The target is ubiquitin-conjugating enzyme E2 13 from Saccharomyces cerevisiae.

Target sequence: MASLPKRIIKETEKLVSDPVPGITAEPHDDNLRYFQVTIEGPEQSPYEDGIFELELYLPDDYPMEAPKVRFLTKIYHPNIDRLGRICLDVLKTNWSPALQIRTVLLSIQALLASPNPNDPLANDVAEDWIKNEQGAKAKAREWTKLYAKKKPE

Starting minibinder: QSELDEVLEMLIFAAKKAKSPEEVEAAFGEILELYFGDDMEKKKEMFARIGENLELMGMSEDLYEELKKKFLQ

Folding the sequences together gives this model.
């Protein structure tokens, strides 16, 4: 059994000691390469007031390879498909060992605030965004209320 | 020692990927802070290794000296 790399330990410790507002990332007890993630929807976006759950996995050769990240919460977004897969360059061609779990999660949060419908993963959603932006945002807000609703106290 | 070799590999990767001196500086800052923090002796050792690998990194001597000045204050 290989020990957990120092890089992963350091990043996990920093996520605890210097938490990112609106983002939680905690490793699973039974596999410290798997993270349970939540991202709060950005203010003044259709995702506002939403709590989105994601999963993040660190492959064996992390950080030479990017984390694998997907949404678990259903979301209406041009760059996120029905399986929760995310179209984001820092997860693919623009990955670098200088990036961290926190940087990736911040980039995903920024993608929620600024969708890129001209680089789609969900083609029908992107088409909707381009043709009727207000209607598409209303549907994104509706799905946020249905699927990413924060439970009341 | 094996830590310095790991970090060197990451720095080489980042330097080759960077599209500007500013990107090199930012990437080196993130990696050096994560692994070494305030440990100036390890940073000095790391820059000695960087200096031996400028050609592999595609790094000019001018940029190398700038980075040394910034990170080894």
């Amino acid at each position: 059994m290989a020990s957990l790399p120092k890089r992963i330990i350091k990043e996990t410790e920093k996520l605890v000691s210097d938490p990112v507002p609106g983002i939680t990332a905690e490793p699973h007890d039974d596999n410290l390469r798997y993270f349970q993630v939540t991202i709060e929807g950005p203010e003044q976006s259709p995702y506002e007031d939403g709590i989105f759950e994601l999963e993040l996995y660190l492959p064996d050769d992390y950080p030479m390879e990017a984390p694998k990240v997907r949404f678990l919460t259903k979301i209406y977004h041009p760059n996120i498909d029905r399986l929760g897969r995310i179209c984001l360059d820092v997860l693919k061609t623009n990955w670098s060992p200088a990036l961290q779990i926190r940087t990736v999660l911040l980039s995903i949060q920024a993608l929620l605030a600024s969708p890129n419908p001209n680089d789609p993963l969900a083609n029908d959603v992107a088409e909707d965004w381009i043709k009727n932006e207000q209607g598409a945002k209303a549907k994104a807000r509706e799905w946020t209320k249905l699927y990413a609703k924060k439970k009341p106290e | 020692q094996s830590e310095l070799d790991e970090v060197l590999e990451m720095l080489i990767f980042a330097a080759k990927k960077a599209k500007s001196p500013e990107e090199v500086e930012a990437a080196f800052g993130e990696i050096l802070e994560l692994y070494f923090g305030d440990d100036m002796e390890k940073k000095k050792e790391m820059f000695a290794r960087i200096g031996e690998n400028l050609e592999l990194m595609g790094m000019s001597e001018d940029l190398y000296e700038e980075l040394k000045k910034k990170f080894l204050q």

Every structure and binding outcome here is predicted from modeled complexes, not measured.

## Positions 10 and 27

What do Met10→Ile and Ala27→Val do for the binder? They are expected to enhance affinity, and this variant becomes the baseline. Ile10 keeps the target's Pro63 and Pro97 and adds Met64, while Val27 rests against target Ala98, which alanine only grazed. Binder Glu6 also gains hydrogen bonds to the target backbone at Lys6 and Arg7. Snugger nonpolar packing may help, though neither change is isolated.

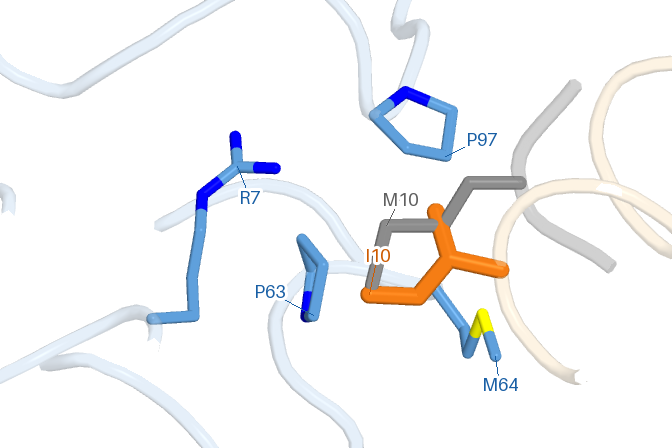
Met10→Ile, with the old side chain gray, the new one orange, and target Arg7, Pro63, Met64 and Pro97 blue. Here and below, any dashes link polar atoms that lie close in one sampled model; the text follows the consensus of the predictions, so the two can differ.

## Positions 9, 10 and 35

How do Glu9→Arg, Ile10→Met and Tyr35→Leu fare? The variant scores below the baseline. Reversing the charge at position 9 creates a salt bridge with target Asp61, but Met10 gives up target Met64, Leu35 loses target Lys10, and binder Glu6 drops its hydrogen bonds. These losses may outweigh the bridge.

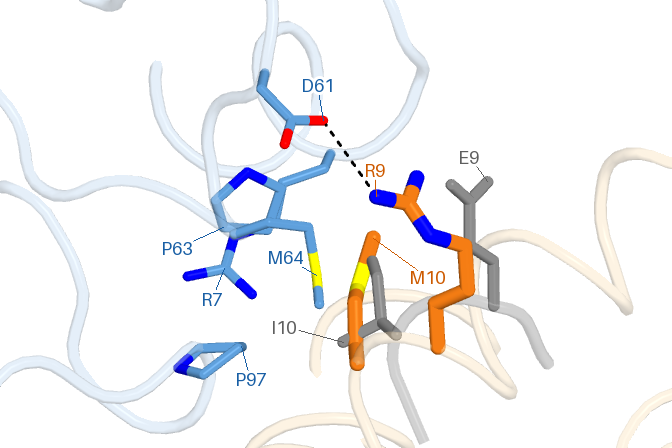
Ile10→Met and Glu9→Arg beside target Arg7, Asp61, Pro63, Met64 and Pro97.

## Positions 9 and 10

What about just Glu9→Arg and Ile10→Met? The pair scores far below the baseline, with no reliable binding pose. Only position 35 differs from the previous variant, so leucine appears to suit this combination better than tyrosine.

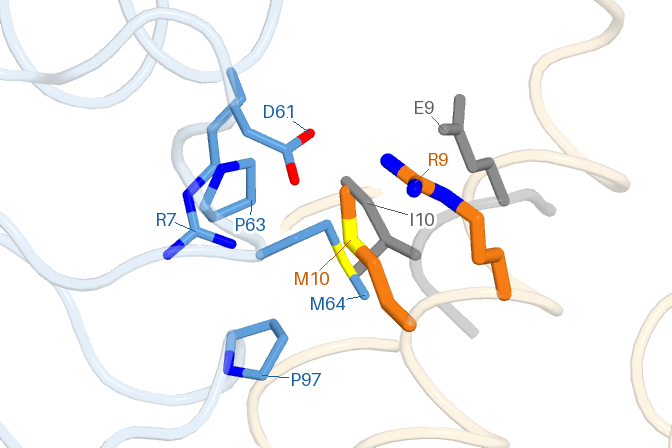
Target Arg7, Asp61, Pro63, Met64 and Pro97 around Ile10→Met and Glu9→Arg.

## Positions 3, 13 and 34

What follows from Glu3→Gln, Phe13→Val and Leu34→Tyr? The variant underperforms badly in silico, and its placement is uncertain. Neutral glutamine cannot keep the salt bridge to target Lys10, and valine may be too short to cover target Met64 and Pro97 as phenylalanine does.

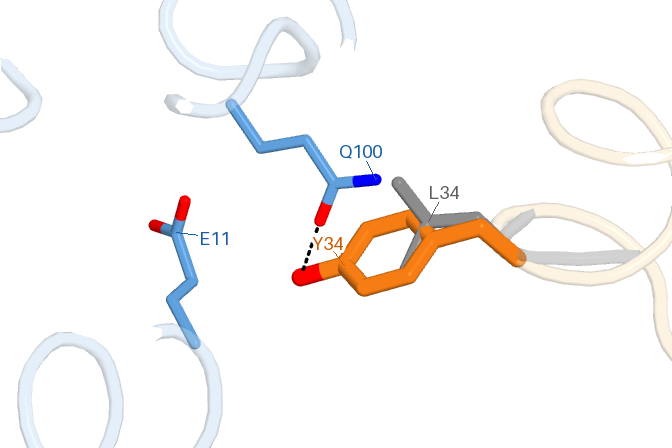
Leu34→Tyr near target Glu11 and Gln100, with the old binder overlaid on the new pose.

## Positions 9, 13, 27 and 35

Where do Glu9→Arg, Phe13→Met, Val27→Ala and Tyr35→Leu lead? Together they are expected to reduce affinity. Met13 preserves the packing against target Met64 and Pro97, and Arg9 trades Met64 for a salt bridge with target Asp61. Ala27 hardly reaches target Ala98 and Leu35 loses target Lys10, so thinner packing is a possible cause.

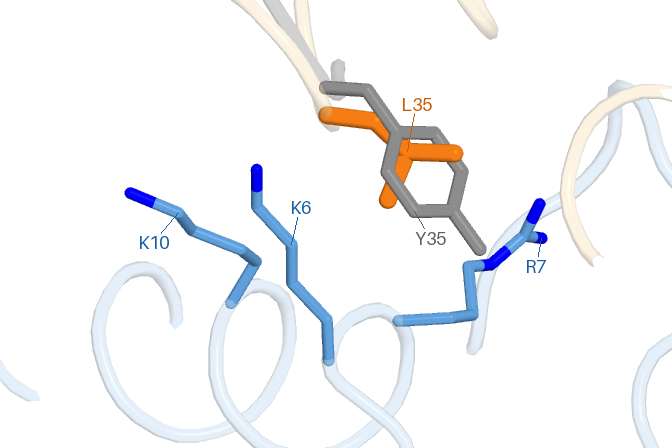
Tyr35→Leu beside target Lys6, Arg7 and Lys10.

## Positions 10 and 13

How does the binder respond to Ile10→Met and Phe13→Met? It scores far below the baseline and finds no convincing pose. Both original residues lie against target Met64 and Pro97. Two flexible chains might define that surface less well, at least with these neighbors.

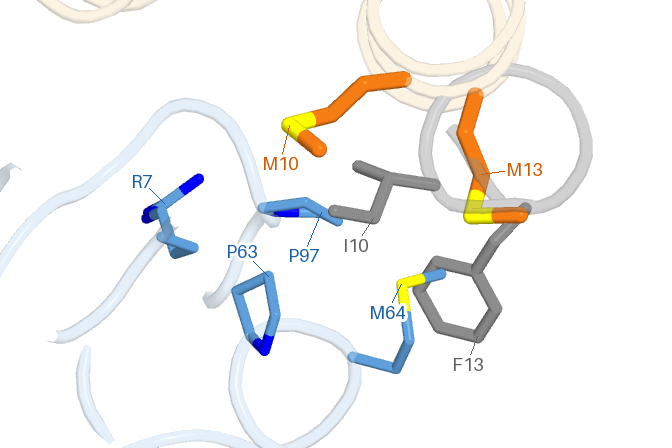
Ile10→Met and Phe13→Met with target Arg7, Pro63, Met64 and Pro97.

## Positions 3, 6, 17 and 27

What comes of Glu3→Tyr, Glu6→Trp, Lys17→Asn and Val27→Thr? They are expected to reduce affinity sharply, and the modeled arrangement is doubtful. In the baseline, the two glutamates engage the target's Lys6, Arg7 and Lys10. Bulky, uncharged rings may be a poor substitute beside that positive stretch.

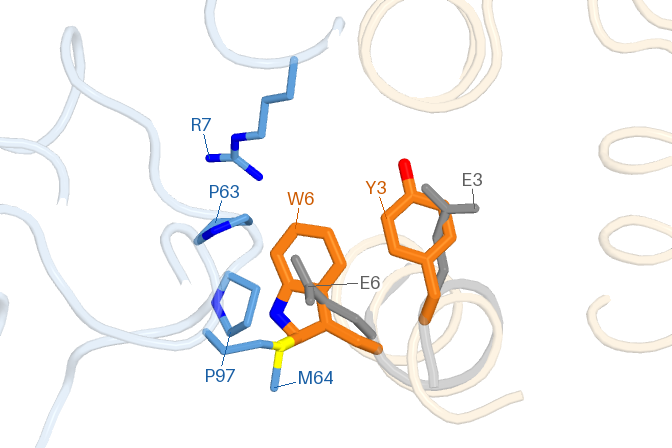
Glu6→Trp and Glu3→Tyr with target Arg7, Pro63, Met64 and Pro97, the old binder overlaid on the new pose.

## Positions 10 and 31

What is the effect of Ile10→Leu and Ile31→Leu? The variant scores far below the baseline. Leu10 keeps target Pro63 but loses Met64 and Pro97, while Leu31 shifts from target Pro97 to Ala98. Leucine and isoleucine differ only in branching, which suggests that shape around Pro97 matters as well as hydrophobicity.

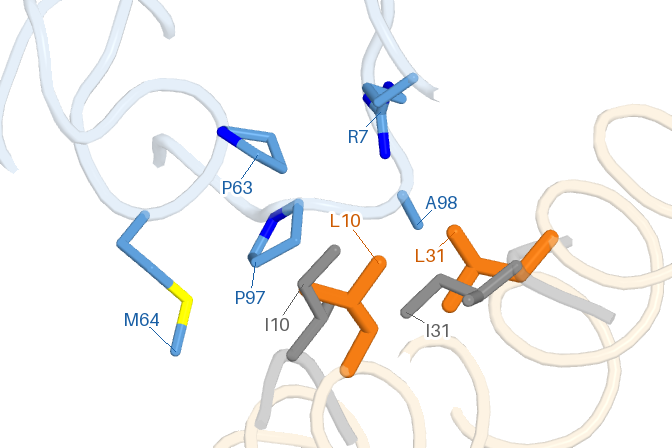
Ile10→Leu and Ile31→Leu among target Arg7, Pro63, Met64, Pro97 and Ala98.

## Positions 13, 27 and 34

How do Phe13→Leu, Val27→Leu and Leu34→Thr compare with the baseline? They underperform heavily in silico, leaving no dependable pose. Leu34 spans target Arg7, Glu11 and Gln100, probably too wide a reach for threonine, although the other changes may share the blame.

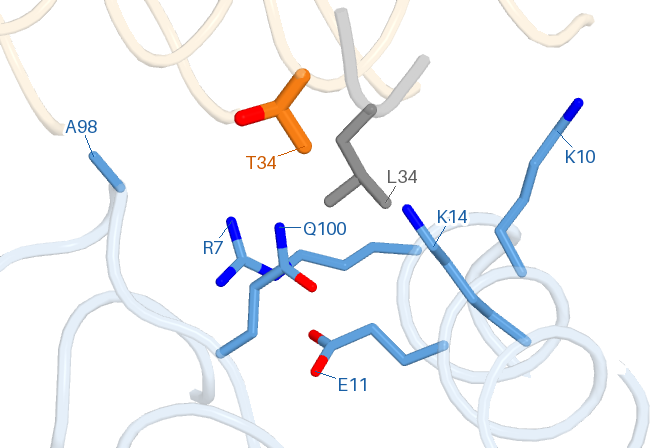
Leu34→Thr with target Arg7, Lys10, Glu11, Lys14, Ala98 and Gln100.

## Positions 13 and 31

What happens with Phe13→Trp and Ile31→Phe? This variant scores far below the baseline and cannot be placed with confidence. Both positions touch target Pro97 in the baseline, and larger rings may crowd that rigid residue.

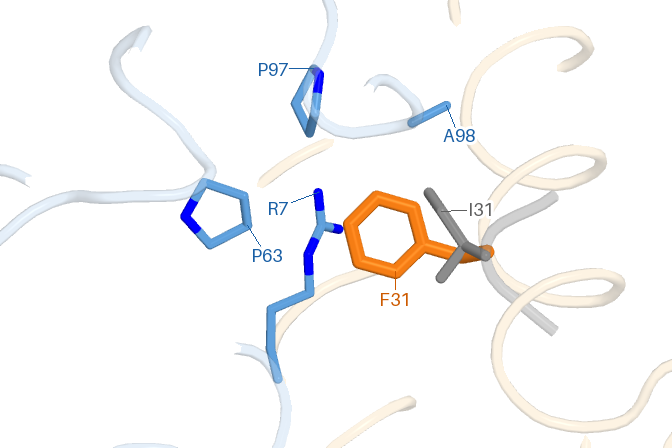
Ile31→Phe near target Arg7, Pro63, Pro97 and Ala98.

## Positions 10, 13, 30 and 34

What do Ile10→Tyr, Phe13→Asp, Glu30→Trp and Leu34→Gln bring? A large reduction in affinity is expected, with no trustworthy pose. All four alter packing residues. Aspartate seems especially costly, since burying its charge against target Met64 and Pro97 would mean shedding water without gaining a partner.

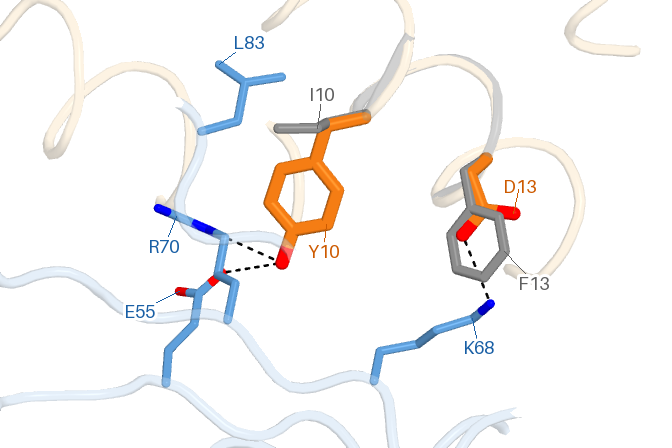
Ile10→Tyr and Phe13→Asp with target Glu55, Lys68, Arg70 and Leu83, the old binder overlaid on the new pose.

## Positions 9 and 27

How does Glu9→Arg combine with Val27→Ala? The combination underperforms the baseline in silico. Arg9 pairs with target Asp61, but Ala27 only brushes target Ala98, binder Ile10 loses target Met64, and binder Glu6 loses its hydrogen bonds. A new salt bridge evidently does not guarantee a gain.

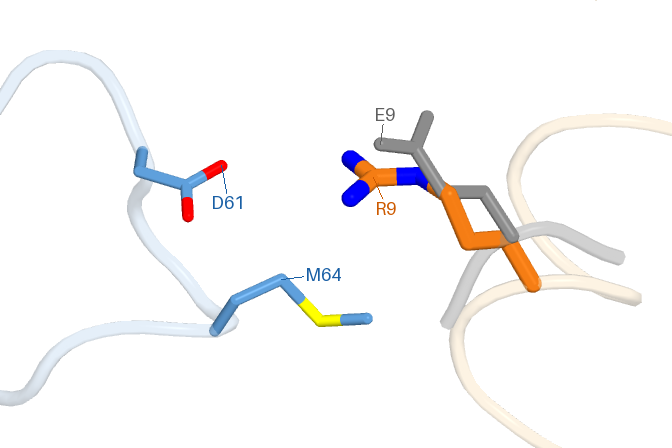
Glu9→Arg beside target Asp61 and Met64.

## Positions 9, 13, 35 and 42

What results from Glu9→Lys, Phe13→Met, Tyr35→Asn and Lys42→Leu? The variant scores far below the baseline, its binding mode unresolved. Short, polar asparagine may forfeit tyrosine's packing along target Lys6, Arg7 and Lys10, but the cause cannot be pinned to one change.

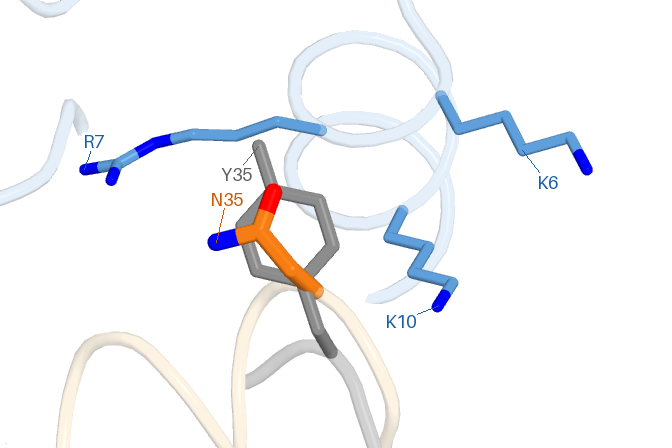
Tyr35→Asn with target Lys6, Arg7 and Lys10.

## Positions 17 and 35

Where do Lys17→Leu and Tyr35→Gln leave the design? It scores about level with the baseline, which stays in place. Leu17, like the lysine, only skims the target near Trp95. Gln35 retains just the packing on target Arg7, suggesting that the aromatic ring is dispensable here.

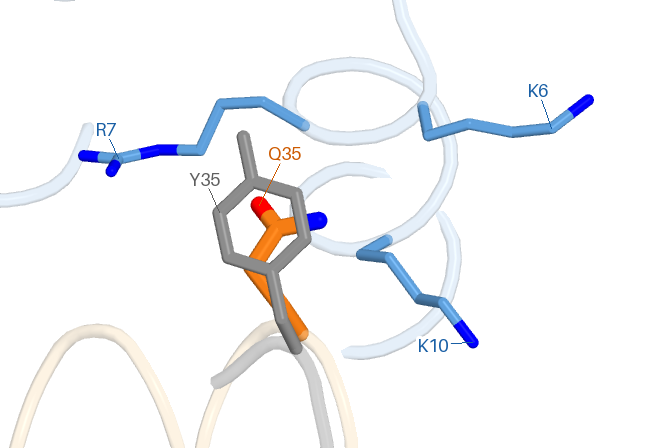
Tyr35→Gln alongside target Lys6, Arg7 and Lys10.

## Positions 27 and 34

What about Val27→Leu with Leu34→Asp? These changes are expected to reduce affinity greatly, and no credible pose emerges. Aspartate would replace nonpolar packing with a negative charge near target Glu11, while leucine may be too bulky against target Ala98.

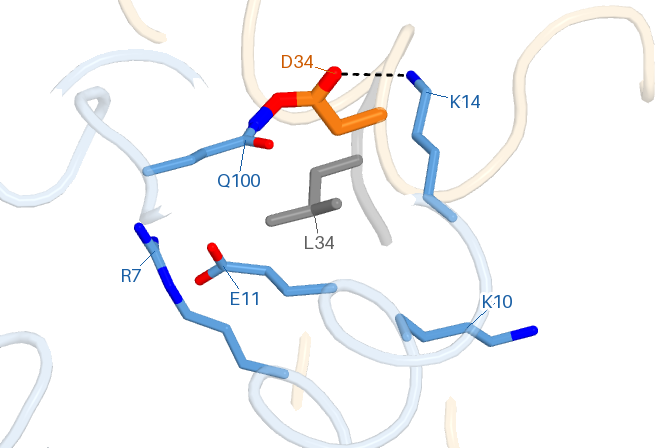
Leu34→Asp near target Arg7, Lys10, Glu11, Lys14 and Gln100.

## Positions 9, 10, 13 and 35

How do Glu9→Arg, Ile10→Met, Phe13→Met and Tyr35→Leu fare together? The variant scores slightly above the baseline and replaces it. On the target, Asp61 pairs with the new arginine, Pro63, Met64 and Pro97 meet the methionines, and Arg7 meets the leucine. Binder Glu6 loses its hydrogen bonds, while Lys17 regains one to the backbone of target Thr93.

The same set without Phe13→Met scores below the old baseline, so Met13 helps in this setting. Its flexibility may let the neighbors settle, since it touches much the same residues as phenylalanine.

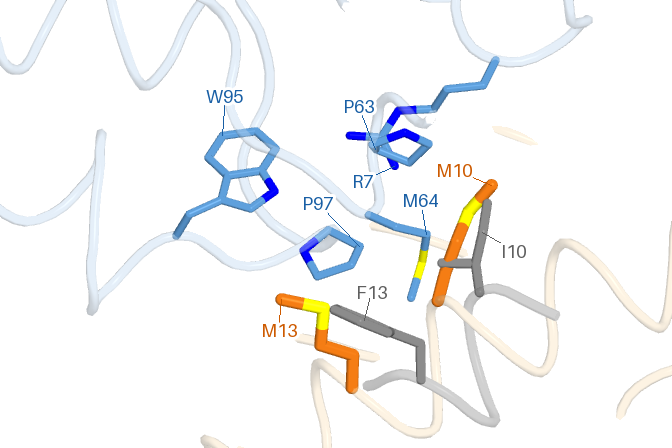
Ile10→Met and Phe13→Met beside target Arg7, Pro63, Met64, Trp95 and Pro97.

## Positions 13 and 71

What do Met13→Lys and Phe71→Tyr do? They underperform the new baseline by a wide margin in silico, and the pose becomes uncertain. Binder Phe71 has no lasting target contact, so the likelier cause is lysine's charge facing the target's nonpolar Met64 and Pro97.

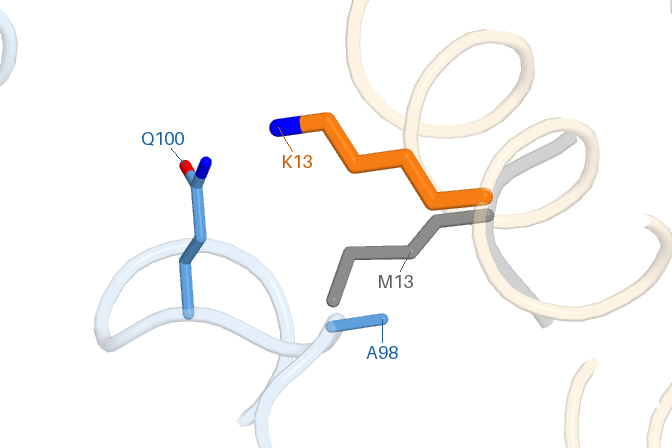
Met13→Lys with target Ala98 and Gln100, the old binder overlaid on the new pose.

## Positions 27 and 45

What comes of Val27→Ala and Glu45→Gln? The variant slightly outperforms the baseline in silico, and both changes carry forward. Ala27 has less contact with target Ala98, and position 45 makes no steady contact before or after, so the interface does not explain the gain.

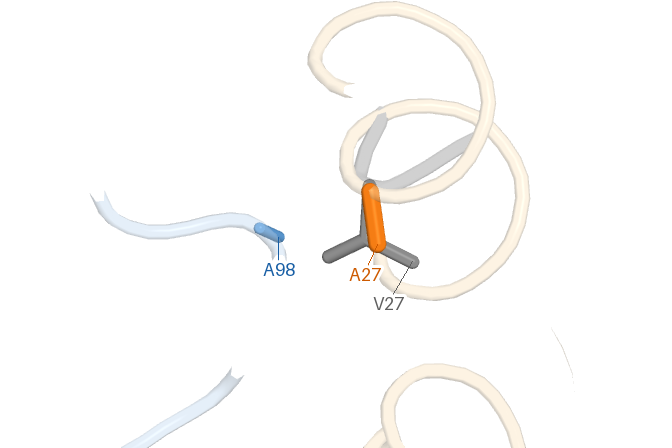
Val27→Ala beside target Ala98.

## Positions 46, 58 and 61

How does the binder respond to Met46→Ile, Gly58→Ser and Glu61→Lys? They are expected to enhance affinity, and all three are kept. None consistently touches the target. An effect on the binder's own fold or charge is possible, but the contacts offer no explanation.

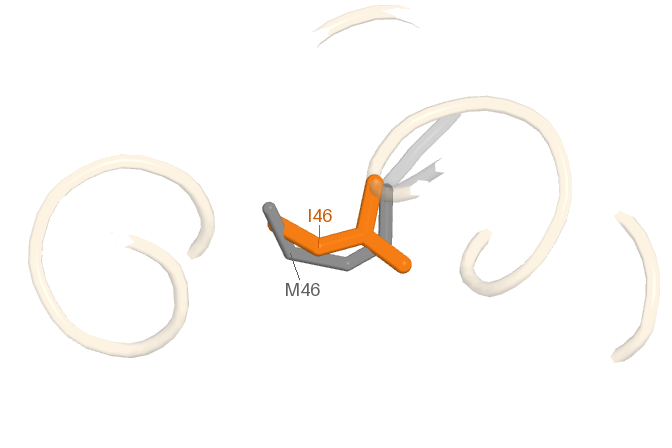
Met46→Ile, with no target residue close enough to draw.

## What this target wants

That last variant is the best overall, scoring far above the start with a confidently predicted interface. It carries Glu9→Arg, Phe13→Met, Tyr35→Leu, Glu45→Gln, Met46→Ile, Gly58→Ser and Glu61→Lys.

Final sequence: QSELDEVLRMLIMAAKKAKSPEEVEAAFGEILELLFGDDMEKKKQIFARIGENLELMSMSKDLYEELKKKFLQ

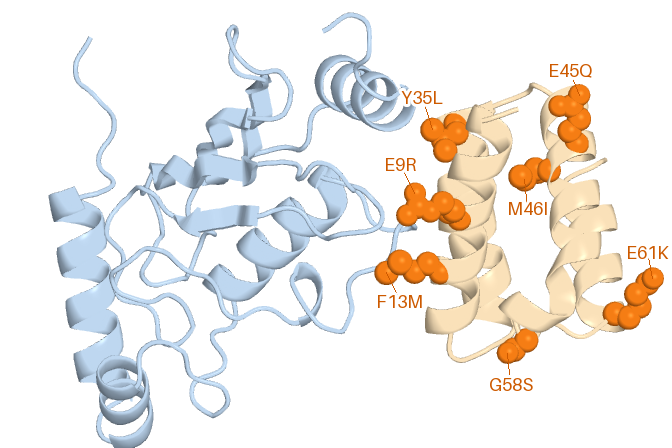
The final complex, with the target pale blue, the binder pale orange, and side chains that differ from the start as orange spheres.

The predictions favor a nonpolar center, with binder Met10, Met13 and Ile31 covering target Pro63, Met64, Pro97 and Ala98. Ile10 with Phe13 also serves, so the choice depends on the neighbors. Binder Leu34 and Leu35 lie along the target helix around Arg7, and position 27 does best with a small alanine or valine.

Around that center, the favored design makes polar contacts: salt bridges from binder Glu3 to target Lys6 and from binder Arg9 to target Asp61, plus hydrogen bonds from binder Lys17 to the target backbone at Thr93 and Trp95. Arg9 comes out ahead only alongside Met10, Met13 and Leu35, so these are best treated as a set.

The predictions argue against a charge at binder position 13, larger rings at 13 and 31, leucines at 10 and 31, leucine at 27, and replacing Leu34, though each warning comes from variants with several changes.